Researcher: The target is a Sushi domain-containing protein from Strongyloidea, possibly just one domain of it: MWCPSIYSDDCNGSMPAICATSAQAAATVTSTGMNCRLTWTCPIGTSAYYYTGMNSTATPYPGDFAQCFMPPNNNWYLPDGTTEITAVACQTAPIPFAIVVVPVPP

The starting antibody Fv, numbered sequentially along each chain, is: VH: EVQLQESGAELMKPGASVKISCKATGYTFTKYNMEWIKQRPGHSLEWIGEIFPDNGDAYYNEKVKGKVTFTADASSNTAYMQLSSLTSEDSAVYYCARDRPVIDYWGQGTTLTVSS VL: DIELTQSPATLSVTPGDSVSLSCRASQSIKKFLHWYQQKSHESPRLLIKYASTRMSGIPSRFSGSGSGTDFTLSINSVETEDFGVYFCQQDMKYPYTFGGGTKLDIK

In silico complex, binder last:
Amino acid sequence: MWCPSIYSDDCNGSMPAICATSAQAAATVTSTGMNCRLTWTCPIGTSAYYYTGMNSTATPYPGDFAQCFMPPNNNWYLPDGTTEITAVACQTAPIPFAIVVVPVPP
Amino acid sequence: EVQLQESGAELMKPGASVKISCKATGYTFTKYNMEWIKQRPGHSLEWIGEIFPDNGDAYYNEKVKGKVTFTADASSNTAYMQLSSLTSEDSAVYYCARDRPVIDYWGQGTTLTVSS
Amino acid sequence: DIELTQSPATLSVTPGDSVSLSCRASQSIKKFLHWYQQKSHESPRLLIKYASTRMSGIPSRFSGSGSGTDFTLSINSVETEDFGVYFCQQDMKYPYTFGGGTKLDIK
Repeated sequence: MWCPSIYSDDCNGSMPAICATSAQAAATVTSTGMNCRLTWTCPIGTSAYYYTGMNSTATPYPGDFAQCFMPPNNNWYLPDGTTEITAVACQTAPIPFAIVVVPVPP
Repeated sequence: EVQLQESGAELMKPGASVKISCKATGYTFTKYNMEWIKQRPGHSLEWIGEIFPDNGDAYYNEKVKGKVTFTADASSNTAYMQLSSLTSEDSAVYYCARDRPVIDYWGQGTTLTVSS
Repeated sequence: DIELTQSPATLSVTPGDSVSLSCRASQSIKKFLHWYQQKSHESPRLLIKYASTRMSGIPSRFSGSGSGTDFTLSINSVETEDFGVYFCQQDMKYPYTFGGGTKLDIK
């Protein structure tokens, strides 16, 4: 498999109220020639979100699959084929990141 | 603007070989698959196969195994399809088409006529 | 191979009519079904990708629906420029396959 799954079992560390694992979302990677597709079915009460890096904010997913194109990059993309993503998770909306001691406006 | 310009119409005799070209402009040639599609008069479209120009990997419909060869020249942004041992069943319009994430831009088609 | 069966083969209508074109797959292709229009002596044009996503520049009278095995292309209020042949195509599995087409003719 050219493209390891980017389904995140821990919602990219964002700690939402509900975070579905790949098993719970039936997340599956399939290969067709030079391309891979990641598909899922989010459990009731969740919807798909994507991430663009370790510290990125969860963004509602515009669709129901992701695509990985062949080498050299092995990168994953939204259905548009151009917006690069690093993780997908079925989840509730994430709780905003909090600064514990002294809040500083963003 | 994305454009795929195919080579001109060909009139060939049975048993010959032909090489159809497809020159790509308006996008990064090596980042998209190139599809080849056959259309016989009054018939549906038939997928012949695809090539990834970056490394030359190609996949062929089993129905054309041994008849078709794809190549790509990244320096000229041109994909090629060679058909060998031509028969009247090869008479058709042949399209090249760009694919990422779906087949979206098509060449104008190359008409191949094989007559005895 | 995944067979795509389109019906009807020909559909004769008057401009202003609304129509539905059917594409049925021999096994589930999820939403990996695309619709093309081909006018006489032209190359195909992509109308709808992924069963229901209309391409930029395609009039809103075109819409697609379905998933799994049964798919529909709908044209609300057909215009004279819409006459031609419509194909469905799947890219879930090799070999990629096309339906036999539906010819949309003026009545």

Where does it sit?

Modeller: On a patch of strands and loops. VH covers target Met34, Phe69, Met70 and Pro71, while VL meets Thr32, Gly33, Arg37, Thr39, Phe65 and Gln67. All structures and binding effects here are predictions and may be mistaken.

Researcher: What does VH p.Arg100Ala do, in CDR-H3?

Modeller: It is predicted to bind more weakly. Arginine lies against target Phe69, and with alanine the complex has no reliable pose. A methyl group probably cannot reach that ring.

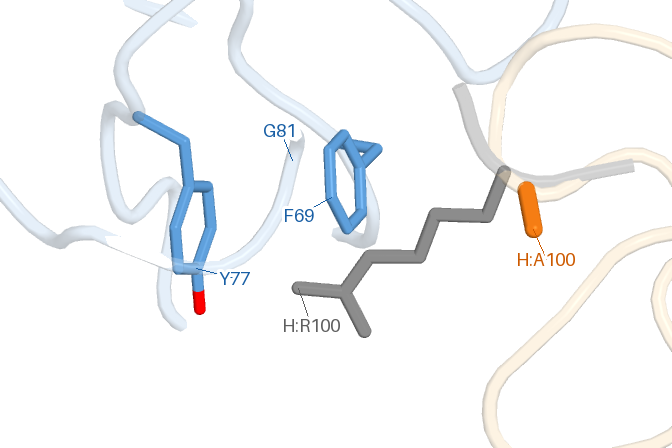
VH p.Arg100Ala near target Phe69, Tyr77 and Gly81, with the old side chain gray, the new one orange and target residues blue. In every panel, a dashed line is a polar contact in that particular model; some don't hold up in repeat predictions, and the text doesn't count them.

Researcher: And VH p.Asp54Ser in CDR-H2 with VL p.Tyr50Lys in CDR-L2?

Modeller: That design is predicted to bind far worse, and its placement is uncertain. Asp54 has no stable contact, whereas Tyr50 rests on target Phe65 and hydrogen-bonds to Gln67. Losing the ring is the likelier cause, though the swaps are not separated.

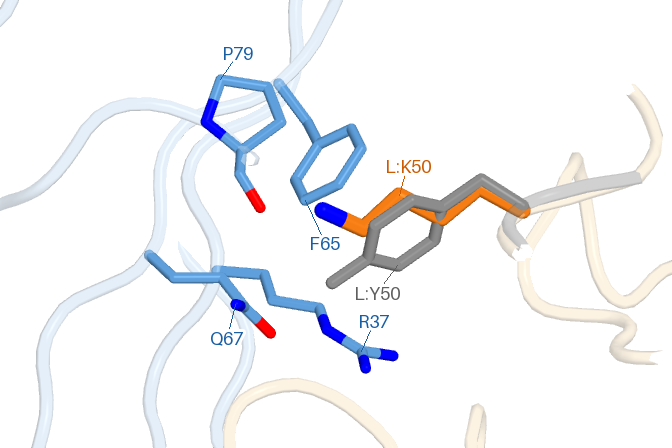
VL p.Tyr50Lys laid onto the earlier pose, with target Arg37, Phe65, Gln67 and Pro79.

Researcher: What about VH p.Lys31Asp, in CDR-H1?

Modeller: Predicted binding is essentially unchanged. Neither residue holds a steady contact with the target, which may be why reversing the charge matters so little. The starting design stays the baseline.

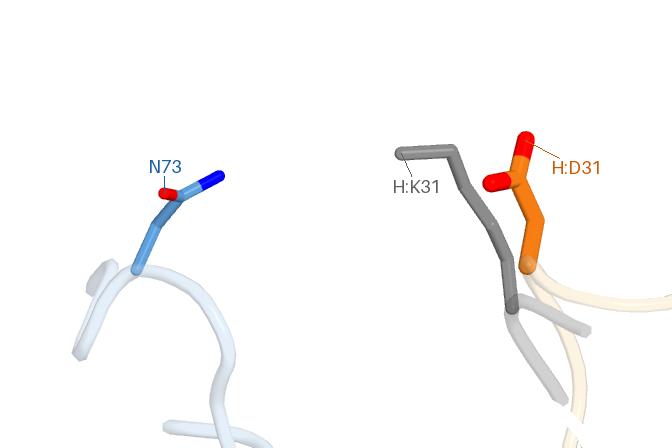
VH p.Lys31Asp with target Asn73.

Researcher: Take VL p.Phe32Tyr in CDR-L1 with VL p.Tyr96Ala in CDR-L3.

Modeller: The pair is computed to be strongly unfavorable. Phe32 nestles against target Arg37, Thr39 and Phe65, and Tyr96 against Thr32; the variant has no dependable pose. The added hydroxyl could crowd one spot, or alanine could leave a gap at the other.

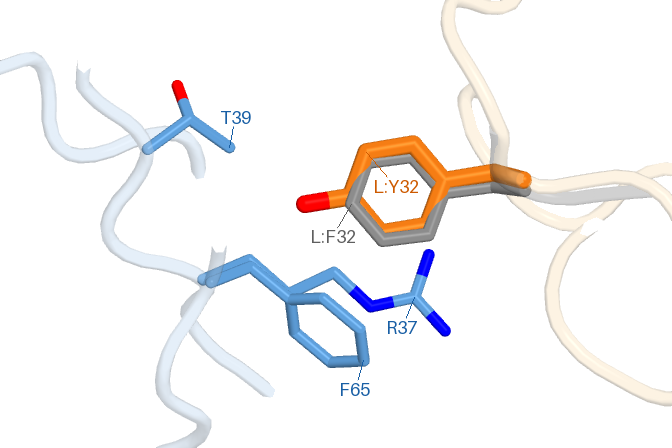
VL p.Phe32Tyr laid onto the earlier pose, with target Arg37, Thr39 and Phe65.

Researcher: How does VH p.Arg100Gln fare?

Modeller: It is predicted to diminish binding sharply, with no trustworthy pose to replace arginine's contact with target Phe69. Glutamine and alanine both lack its reach and positive charge, which can suit an aromatic face. The contacts don't explain why glutamine fares worse.

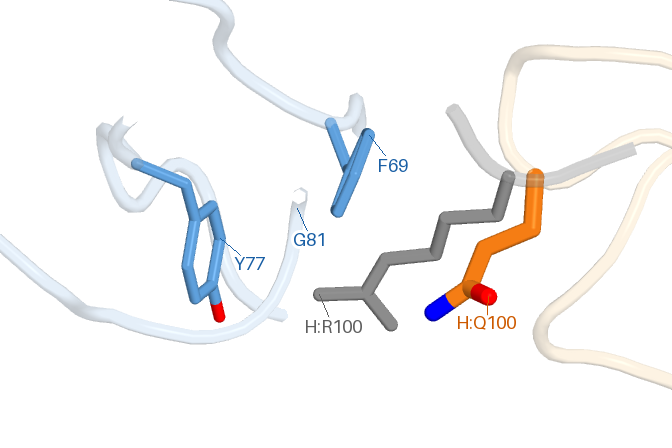
VH p.Arg100Gln with target Phe69, Tyr77 and Gly81.

Researcher: And VH p.Asp57Tyr in CDR-H2 plus VL p.Phe32Ile?

Modeller: They are far inferior by the score, and the docking is uncertain. Asp57 only grazes target Met34, so tyrosine adds bulk at the edge. Branched isoleucine may fit poorly where the flat Phe32 ring meets Arg37 and Phe65. Either could be responsible.

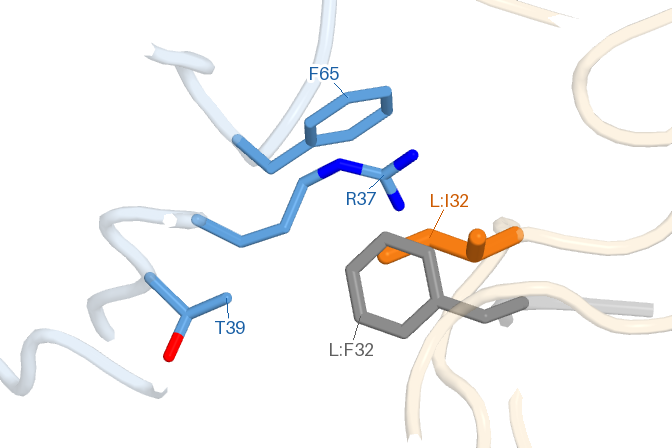
VL p.Phe32Ile with target Arg37, Thr39 and Phe65.

Researcher: What of VH p.Tyr59Gly in CDR-H2 with VL p.Phe32Asp?

Modeller: The design is predicted to bind much more weakly and finds no convincing pose. It removes both the ring on target Met34 and the ring beside Arg37, Thr39 and Phe65. Aspartate could in principle pair with Arg37, but that apparently doesn't offset the lost packing.

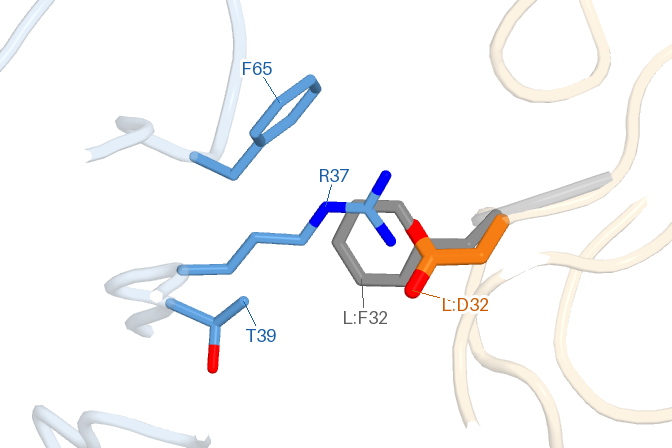
VL p.Phe32Asp laid onto the earlier pose, with target Arg37, Thr39 and Phe65.

Researcher: Consider VL p.Tyr50Phe with VL p.Met92Asp in CDR-L3.

Modeller: This design is predicted to bind better and becomes the baseline. Phe50 stays on target Phe65 but gives up the Gln67 hydrogen bond. Asp92 keeps the backbone bond to Thr32, and its charge may suit nearby Arg37. Elsewhere, VH Glu50 gains packing on Met34 as VH Asn33 loses it, VH Arg100 bonds to the Gly81 backbone, and VL Lys30 loses its bond to Thr39. Neither swap can be credited alone.

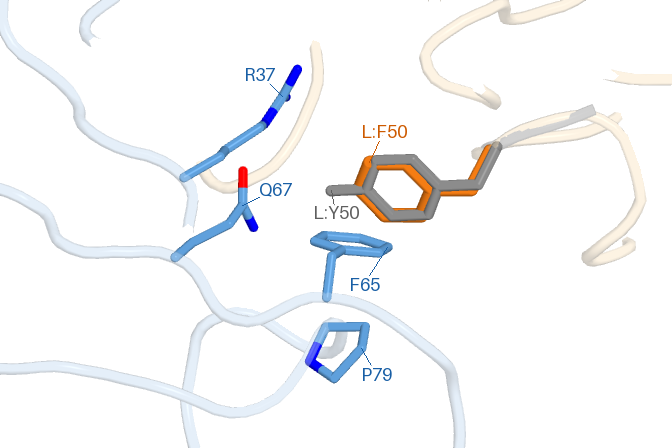
VL p.Tyr50Phe with target Arg37, Phe65, Gln67 and Pro79.

Researcher: What happens with VH p.Phe52Asn and VH p.Asn55Gln, both in CDR-H2?

Modeller: Together they are predicted to boost binding, and both carry forward. Phe52 lies on target Pro71 and Pro72 in the baseline; asparagine instead meets Met34 and hydrogen-bonds to the Pro71 backbone. The longer Gln55 settles on Pro71, which Asn55 only brushes. VH Asp57 gains Met70, though VH Arg100 loses a bond to Tyr77. Amides may suit this loop by offering hydrogen bonds as well as packing.

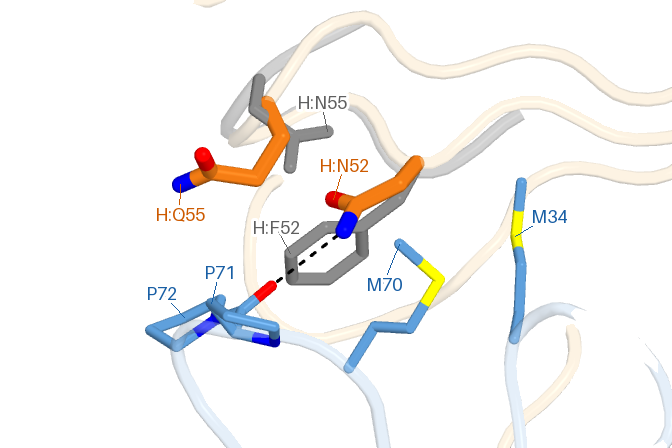
VH p.Phe52Asn and p.Asn55Gln with target Met34, Met70, Pro71 and Pro72.

Researcher: And VH p.Lys31Asp again, with VL p.Tyr94Thr in CDR-L3?

Modeller: The combination is computed to be favorable, making it the baseline. Lys31 by now contacts target Asn73, whereas aspartate just skims Phe69 and Met70. Thr94 gives up tyrosine's packing on Thr32 and Gly33 and its bond to the Thr32 backbone. VH Asp57 and Tyr59 lose packing too, while VH Glu50 gains a bond to the Met34 backbone. With so much lost, the contacts don't readily explain the improvement.

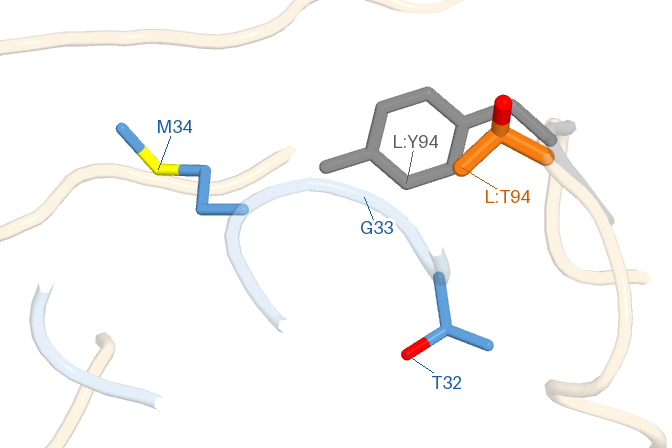
VL p.Tyr94Thr with target Thr32, Gly33 and Met34.

Researcher: What about VL p.Asp92Ile with VL p.Tyr96Ile?

Modeller: Predicted binding is far worse. Position 92 touches target Ser31, Thr32 and Arg37 only lightly either way, but Ile96 loses tyrosine's hydrogen bond to the Thr32 backbone and makes no stable contact. New contacts elsewhere with Arg37, Thr39 and Asp64 don't compensate. This polar corner seems ill suited to purely hydrocarbon side chains.

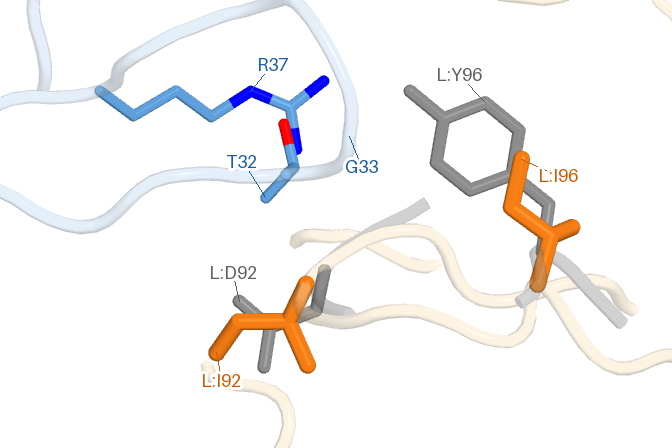
VL p.Asp92Ile and p.Tyr96Ile with target Thr32, Gly33 and Arg37.

Researcher: And VH p.Thr30Lys in CDR-H1 with the framework swap VL p.Lys49Arg?

Modeller: They are level with the baseline by the score. Old and new residues alike sit at the fringe, VH 30 by target Met70 and VL 49 by Pro79 and Asp80, probably too loosely engaged to matter.

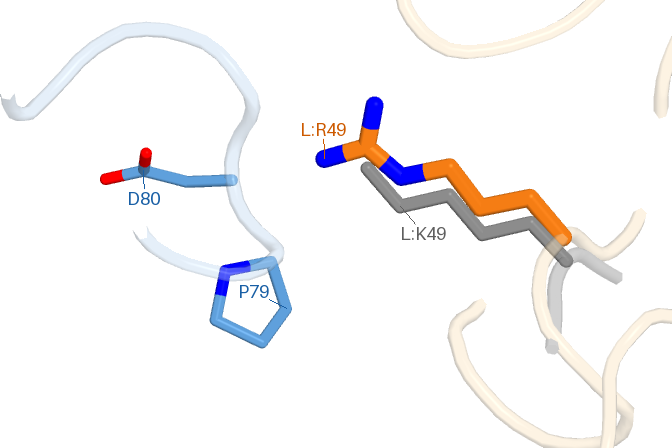
VL p.Lys49Arg with target Pro79 and Asp80.

Researcher: How about VH p.Thr30Met with VL p.Lys31Arg in CDR-L1?

Modeller: Again, predicted binding hardly moves. Met30 grazes target Pro72 instead of Met70. Arg31 preserves lysine's salt bridge to Asp64 and contact with Phe65, adding some packing on Asp64, so either positive residue seems to serve. The baseline stands.

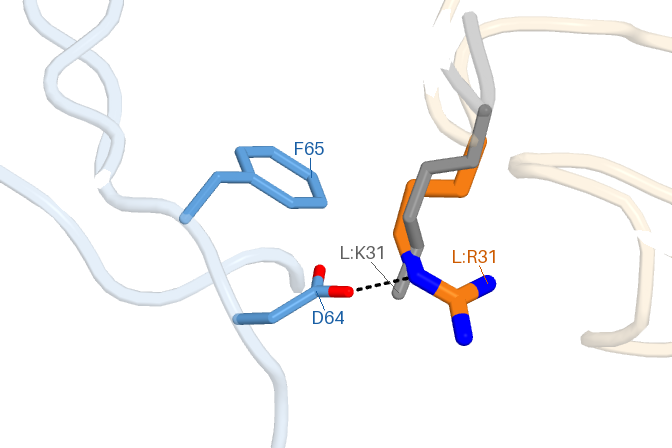
VL p.Lys31Arg with target Asp64 and Phe65.

Researcher: What does VL p.Tyr96Trp do?

Modeller: It is predicted to bind more tightly and is carried forward. Tyrosine bonds to the backbone of target Thr32, and tryptophan also hydrogen-bonds to that residue. The backbone of VL Asp91 gains a Thr32 bond, and VH Tyr59 returns to Met34. The larger ring may brace its neighbours while still supplying a donor.

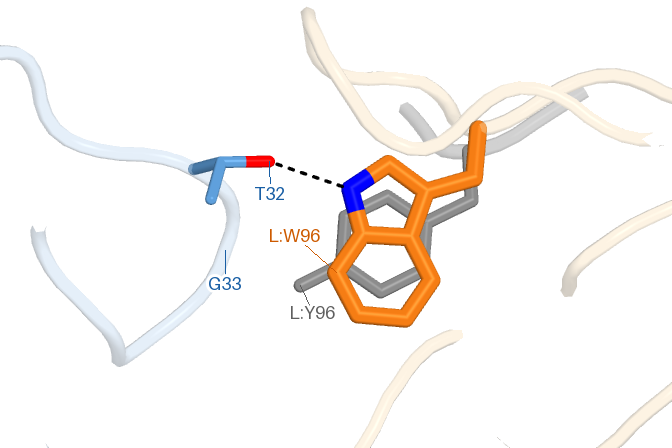
VL p.Tyr96Trp with target Thr32 and Gly33.

Researcher: And the reversion VL p.Phe50Tyr?

Modeller: It is computed to be about neutral, so Phe50 stays. Tyrosine keeps the packing on target Phe65 and restores the Gln67 bond, while VH Pro101 loses contact with Asp80. The ring appears to matter more than the hydroxyl.

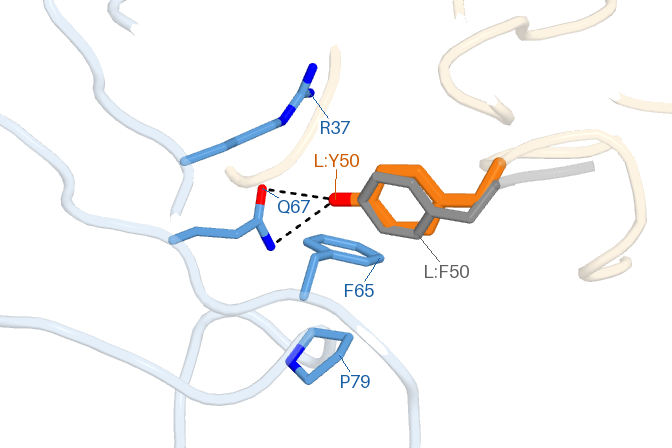
VL p.Phe50Tyr with target Arg37, Phe65, Gln67 and Pro79.

Researcher: What about VL p.Trp96Lys?

Modeller: That swap is predicted to diminish binding. Lysine makes no lasting contact, and the bonds from both Trp96 and VL Asp91 to target Thr32 disappear. VL Thr94 gains a bond to the Gly33 backbone, but VH Tyr59 and Pro101 lose packing. A flexible donor seems a poor substitute for one held on a rigid ring.

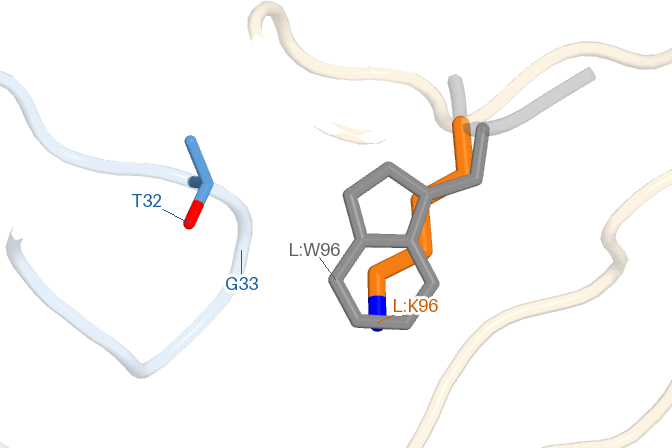
VL p.Trp96Lys with target Thr32 and Gly33.

Researcher: Take VH p.Glu50Ile in CDR-H2 with VL p.Phe32Trp.

Modeller: This design is far inferior by the score. Isoleucine still touches target Met34 but cannot make glutamate's bond to its backbone. Trp32 meets Arg37, Thr39 and Phe65 just as phenylalanine does, while VH Asn52, Tyr59 and Pro101 lose or change partners. The missing bond or the bulkier ring could be the cause.

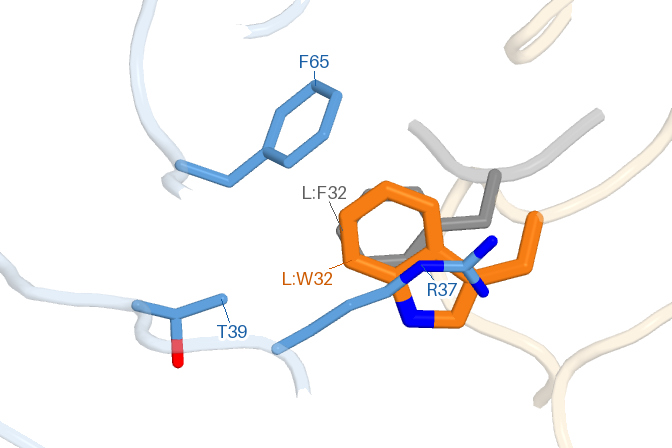
VL p.Phe32Trp with target Arg37, Thr39 and Phe65.

Researcher: And VH p.Asn33Tyr, in CDR-H1?

Modeller: It is predicted to bind about equally well, so it isn't kept. Asparagine merely brushes target Met34 and Asn35. Tyrosine packs against both, plus Phe69, Met70 and Pro71, and hydrogen-bonds to Asn35 and the Met34 and Met70 backbones. VH Asn52 loses Met34, but the contacts don't really explain why such extensive gains bring no benefit.

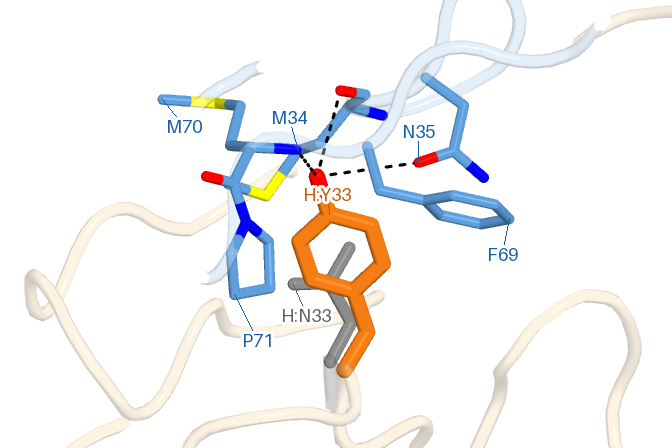
VH p.Asn33Tyr with target Met34, Asn35, Phe69, Met70 and Pro71.

Researcher: Which design is best overall?

Modeller: The one combining VH p.Lys31Asp, p.Phe52Asn and p.Asn55Gln with VL p.Tyr50Phe, p.Met92Asp, p.Tyr94Thr and p.Tyr96Trp. It is predicted to bind far better than the start, with a confidently modelled interface. Its sequence is: VH: EVQLQESGAELMKPGASVKISCKATGYTFTDYNMEWIKQRPGHSLEWIGEINPDQGDAYYNEKVKGKVTFTADASSNTAYMQLSSLTSEDSAVYYCARDRPVIDYWGQGTTLTVSS VL: DIELTQSPATLSVTPGDSVSLSCRASQSIKKFLHWYQQKSHESPRLLIKFASTRMSGIPSRFSGSGSGTDFTLSINSVETEDFGVYFCQQDDKTPWTFGGGTKLDIK

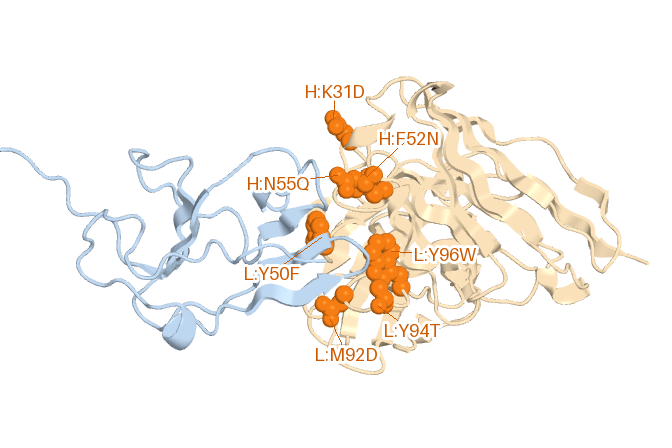
The final complex, with the target pale blue, the binder pale orange and side chains that differ from the start as orange spheres.

Researcher: So what does this target want from a binder?

Modeller: The predictions favor aromatic rings around target Phe65: phenylalanine at VL 32, and phenylalanine or tyrosine at VL 50. They favor arginine at VH 100, reaching Phe69, Tyr77 and Gly81, and a hydrogen-bonding ring at VL 96, preferably tryptophan, beside Thr32. The best model also pairs VL Asp91 with Arg37 and VL Lys31 with Asp64, bonds the VL Asp92 backbone to Thr32, and surrounds Met34 with VH Glu50, Asn52 and Tyr59.

They disfavor shortening and neutralizing VH Arg100, or removing the ring at VL 96. Designs that replace VL Phe32, remove the ring at VL 50 or make VH 50 hydrophobic also fare badly, though always alongside a second swap. Changes at the fringe do little, and extra contacts alone don't ensure tighter predicted binding.